Scientist: The target is the chemotaxis protein CheW from Sphaerotilus: MPDPAHQYLRFALGLGRYTVDLARVKEILEIGPLTPVPMMPSFVRGVMNLRGAVVPVIDLGDRLGLGVASIGRRSCIVMVDLAVQTRDELPPMGVLVDAVDEVVDARAADHEPVPPLGTEVDPRYLRSLVRVRGVATPELDLPAVLDPAALAHAMVASTCRR

The starting nanobody, numbered sequentially along its chain, is: QVQLQESGGGSVQAGGSLRLSCVASGSLSSLLFLDWYRQAPGKQRELVAGINRGGYIDYGDFVKGRFTISRDNAKNTVYLQMDSLKPEDTAVYYCAAEAFASRVDLKEYWGHGTQVTVSS

Colleague: All structures and binding effects here are computed predictions, not measurements.

Scientist: What do G50N and G54T do in the nanobody's CDR2?

Colleague: They are predicted to destabilize the complex greatly compared with the start, our reference. The glycines only graze the target, G50 at R73 and G54 at E30 and I31. No reliable pose emerges to implicate either substitution.

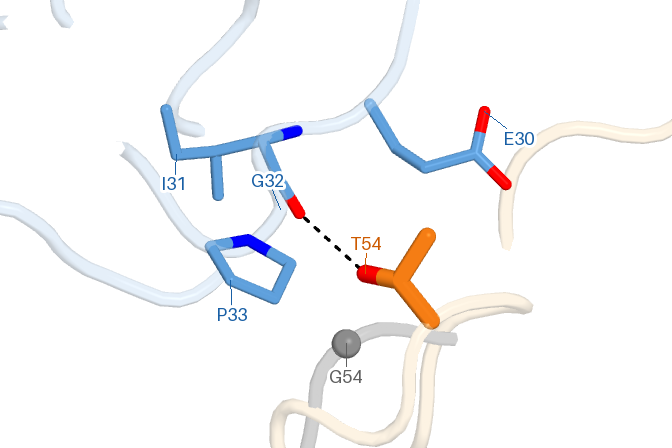
G54T near target E30 and I31, with old side chains gray, new ones orange and target residues blue. The close-ups each come from a single predicted structure, whose polar contacts are dashed; the description keeps to bonds found in a majority of the models.

Scientist: And N52F with R53L?

Colleague: Strong destabilization is predicted, with no dependable pose. In the reference, N52 hydrogen-bonds to the backbone of target R73, and R53 forms a salt bridge with target E30. Hydrophobic side chains can do neither, which may explain the loss.

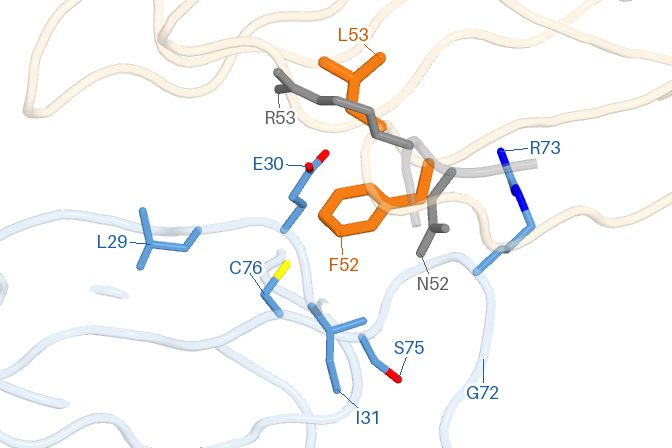
N52F and R53L near target E30 and R73.

Scientist: What about L32I in CDR1 with I51F in CDR2?

Colleague: That pair is predicted to destabilize the complex. L32 rests against target E30, while I51 skims target R73. The mutant's placement is uncertain, so contacts offer no explanation.

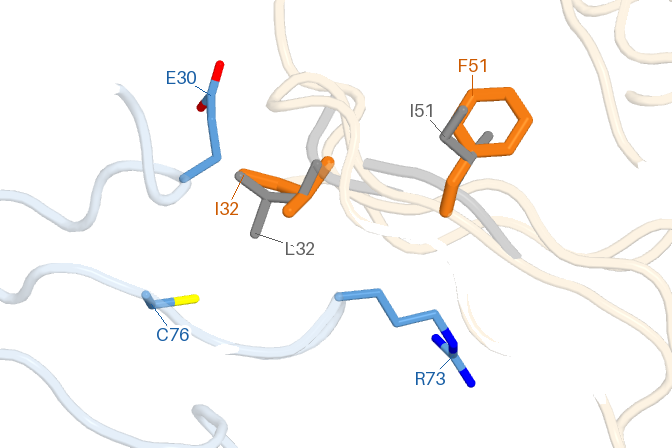
L32I and I51F near target E30 and R73.

Scientist: Suppose G50P comes alone?

Colleague: The prediction is a less stable complex. Proline presses on target R73, and framework Y37 gains a hydrogen bond to it, but L32, N52 and Y56 lose packing against target E30, R73 and I31, respectively. The rigid ring may shift its neighbors.

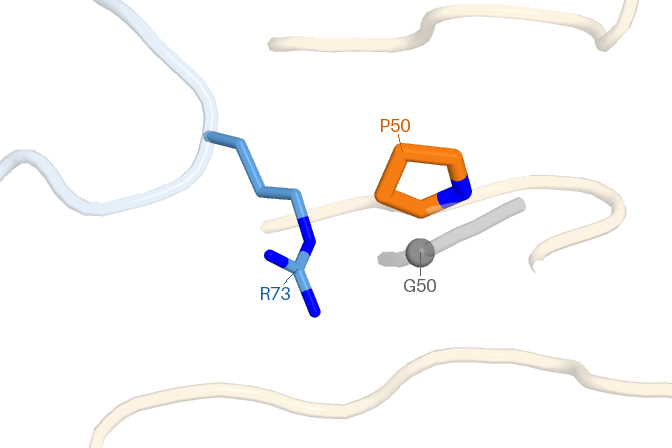
G50P beside target R73.

Scientist: How does G54Q fare?

Colleague: It is predicted to stabilize the complex greatly, and becomes the reference. Where glycine hardly reached the target, glutamine lies against its G32. In CDR3, R103 also gains a backbone-to-backbone hydrogen bond with target I28. The longer side chain may help seat the whole nanobody.

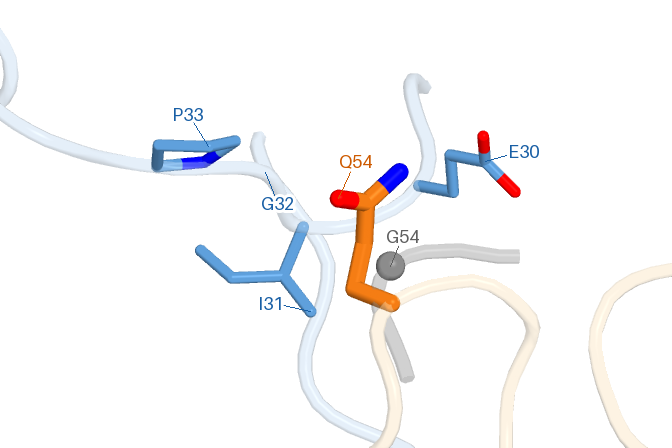
G54Q near target E30, I31 and G32.

Scientist: What if we add F33W, Y56F and D58W?

Colleague: Together they are predicted to destabilize the complex severely. All three original residues touch target R73, D58 through a salt bridge. Losing that charge and crowding in two tryptophans could be responsible, but no trustworthy pose supports this.

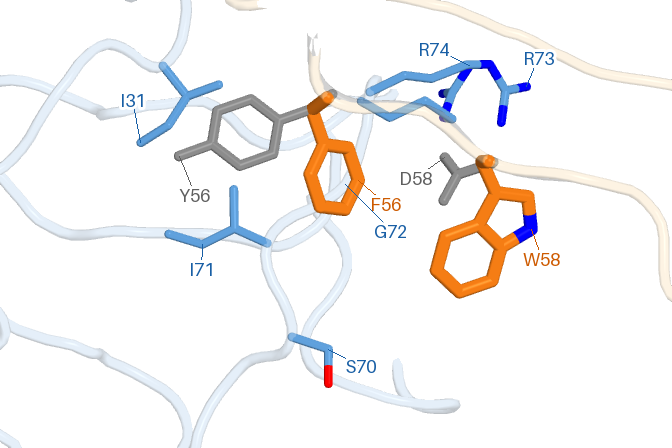
Y56F and D58W near target G72 and R73, with the mutant laid onto the reference pose.

Scientist: How about L32R, with F100Q and D105I in CDR3?

Colleague: This mutant is predicted to stabilize the complex, so all three carry forward. R32 keeps leucine's packing on target E30, placing positive charge near an acid. Q100 trades phenylalanine's packing on target I28 for a hydrogen bond to its backbone. I105 reaches target V103, whereas aspartate had no lasting partner. Q54 also gains a hydrogen bond to target E30, though E98 loses its salt bridge with target R74. No single substitution can take the credit.

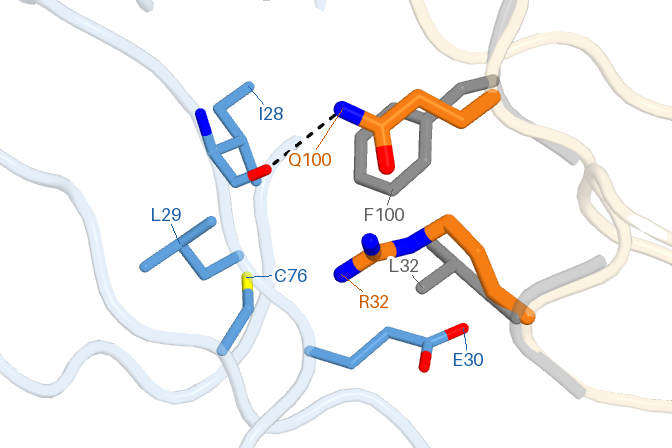
L32R and F100Q near target I28 and E30.

Scientist: And I51T with R53N?

Colleague: The modelled complex is destabilized. Position 51 remains marginal to the interface. N53 still hydrogen-bonds to target E30, but the salt bridge disappears, as does Q54's hydrogen bond there. That acid may prefer a charged partner.

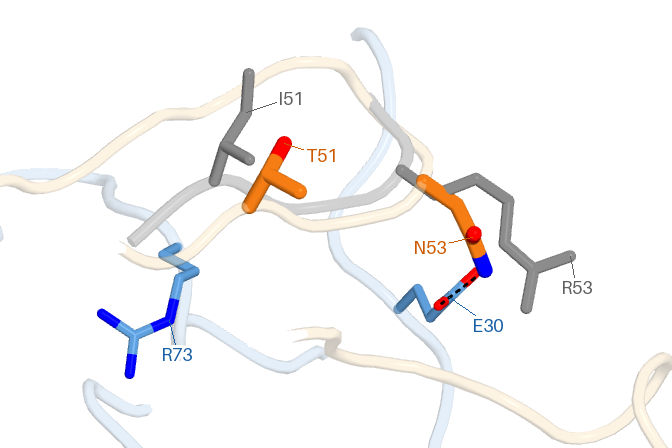
R53N and I51T near target E30 and R73.

Scientist: What happens with L31A, D58E and R103G?

Colleague: They are predicted to destabilize the complex sharply. A31 loses a faint touch on target E30. E58 keeps the salt bridge to target R73 but loses aspartate's packing and backbone hydrogen bond. G103 gives up all of arginine's contacts along target V25 to I28, perhaps because flexible glycine holds that strand poorly.

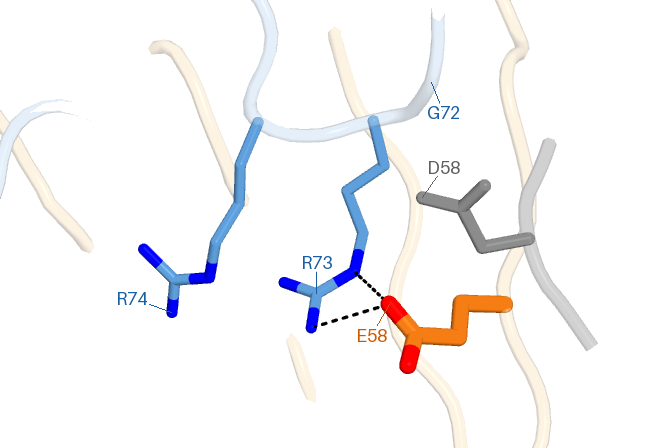
D58E near target G72, R73 and R74.

Scientist: Take D58V with V104L.

Colleague: Destabilization is the prediction. L104 touches target V25 and E27 as well as valine's partner, L22. V58, however, merely leans on target R73, without a salt bridge or hydrogen bond. Those losses plausibly outweigh the added packing.

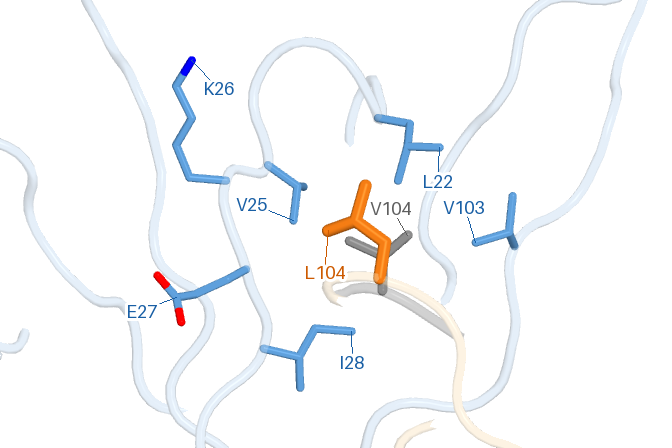
V104L near target L22, V25 and E27.

Scientist: What about F33E, D58E and R103S?

Colleague: Predicted stability is essentially unchanged, and the reference stays. E33 replaces aromatic packing on target R74 with salt bridges to both R73 and R74, while E58 still pairs with R73. S103 loses the hydrogen bonds to target V25 and K26 but, unlike glycine, keeps the backbone bond to I28. Gains may offset losses, and D58E is evidently tolerable in this company.

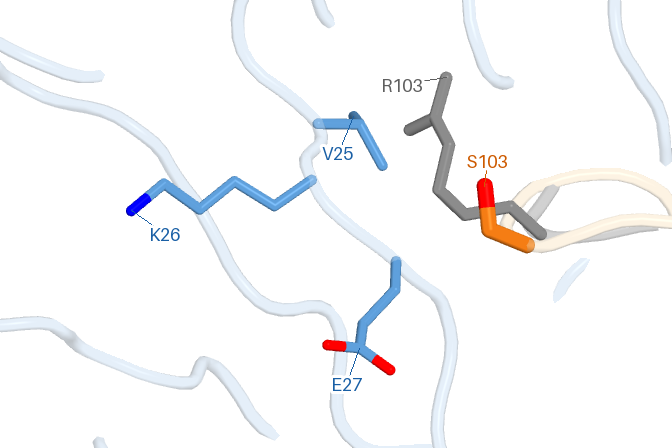
R103S near target V25, K26 and E27.

Scientist: And D35K in CDR1?

Colleague: On its own it is predicted to destabilize the complex greatly, leaving no credible pose. D35 forms a salt bridge with target R73, so lysine probably turns attraction into repulsion.

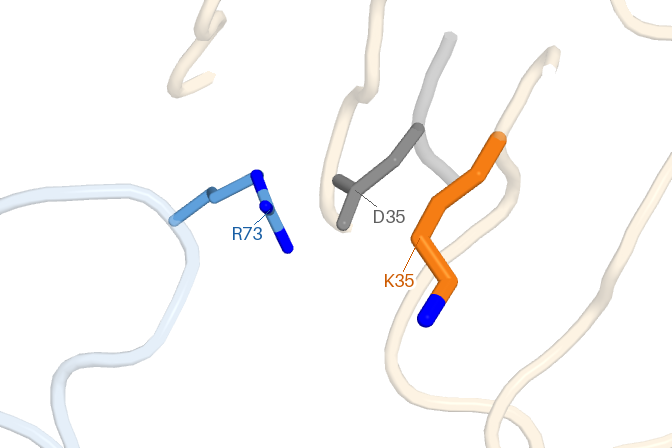
D35K beside target R73.

Scientist: How do F33V and Y56I do?

Colleague: They are predicted to stabilize the complex, and both join the reference. V33 keeps contact with target R73 but leaves R74, which regains its salt bridge with E98. I56 covers target G72 and R73, where tyrosine covered I31, I71 and G72. Smaller aliphatic side chains may let the arginines settle better, despite the loss of Q54's hydrogen bond and I105's packing.

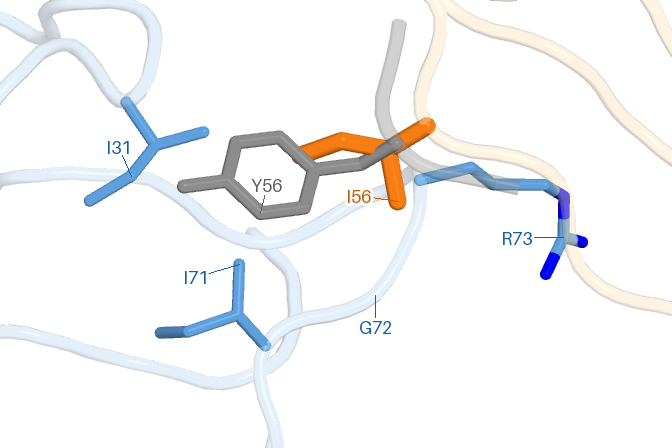
Y56I near target I31, I71, G72 and R73.

Scientist: What does Q54R do?

Colleague: It makes no appreciable difference to predicted stability, so glutamine stays. Q54 now lies against target E30, while arginine instead touches target G32 and hydrogen-bonds to the backbone of I31. Either long polar side chain seems to suit this spot.

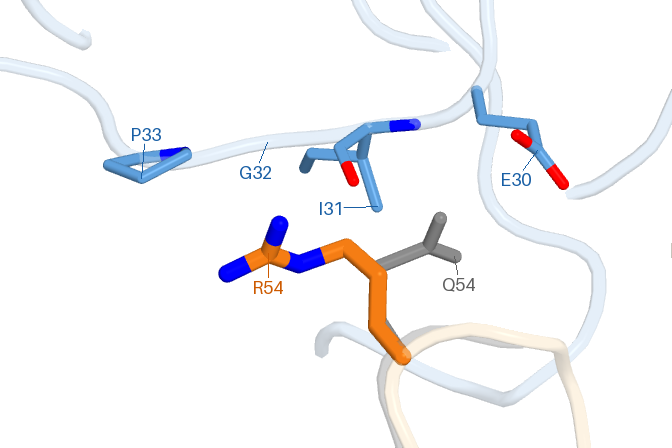
Q54R near target E30, I31 and G32.

Scientist: And V33A, Q100F and E108S?

Colleague: That combination is predicted to destabilize the complex. A33 falls short of target R73. F100 packs against target I28 and E30 but loses glutamine's backbone hydrogen bond, and S108 drops a glancing contact with target R74. New contacts from R32 to target R73, R74 and S75 apparently fail to compensate.

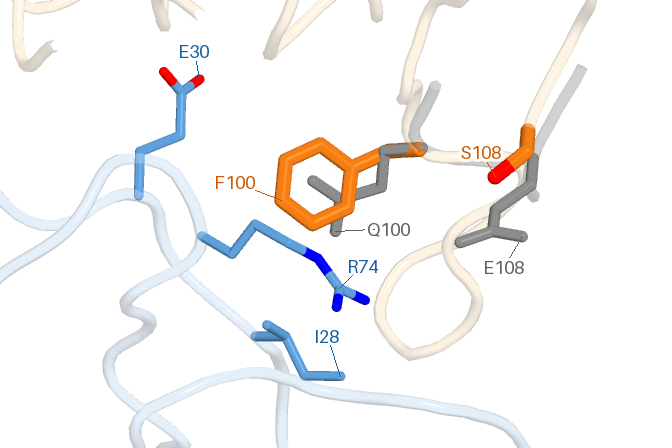
Q100F and E108S near target I28, E30 and R74.

Scientist: What about R32S, V33A and L106F?

Colleague: Here the complex is predicted to be destabilized. S32 scarcely reaches target E30, A33 again loses target R73, and F106 keeps leucine's contact with target I28 but not V100. Each thins the packing, so the blame cannot be assigned.

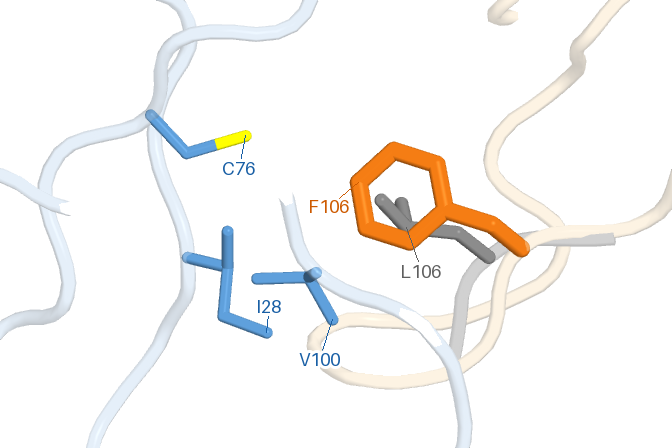
L106F near target I28 and V100.

Scientist: And E108S alone?

Colleague: Predicted stability stays about level, and the reference stands. Glutamate's brush with target R74 seems dispensable, suggesting that V33A, Q100F or both caused that triple mutant's loss.

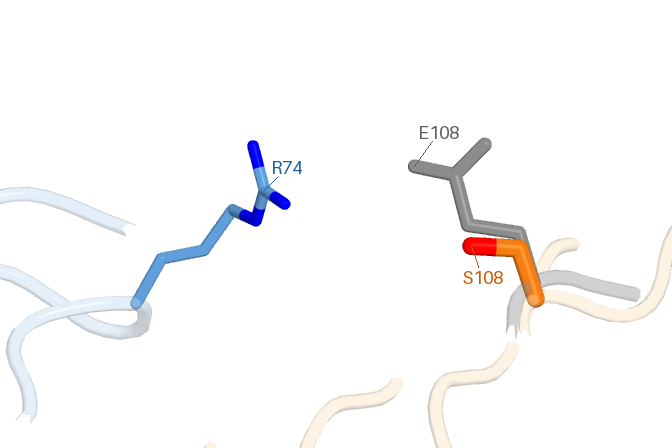
E108S beside target R74.

Scientist: Which design comes out best overall?

Colleague: The one carrying L32R, F33V, G54Q, Y56I, F100Q and D105I. It is predicted to form a far more stable complex than the start, with a confidently modelled interface. Its sequence is: QVQLQESGGGSVQAGGSLRLSCVASGSLSSLRVLDWYRQAPGKQRELVAGINRQGIIDYGDFVKGRFTISRDNAKNTVYLQMDSLKPEDTAVYYCAAEAQASRVILKEYWGHGTQVTVSS

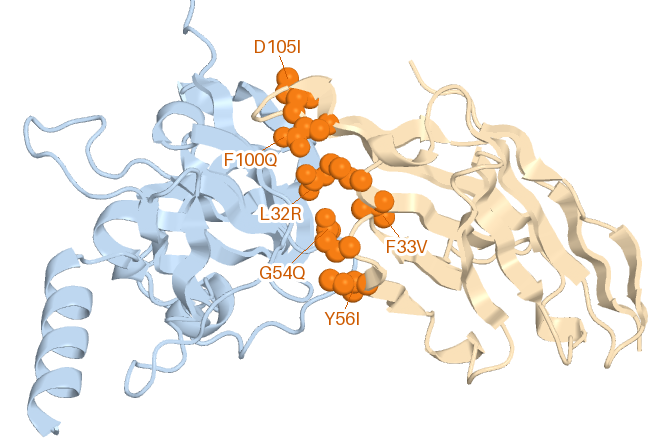
The final complex, with the target pale blue, the nanobody pale orange and the changed side chains as orange spheres.

Scientist: So what does this target want from a binder?

Colleague: The predictions favor surrounding target R73 and R74 with acids, at nanobody positions 35, 58 and 98, supported by hydrogen bonds from Y37 and N52 and compact hydrophobic side chains at 33 and 56. Near target E30, they favor arginine at 32 and 53 and a long polar residue at 54, the clearest single gain. In CDR3, Q100 and R103 hydrogen-bond to the backbone of target I28, while aliphatic V104 and L106 cover target L22, V25, I28 and V100.

They argue against positive charge at 35 and proline at 50. Less certainly, since these came in combinations, they disfavor hydrophobic replacements at 52, 53 and 58, alanine at 33 and glycine at 103.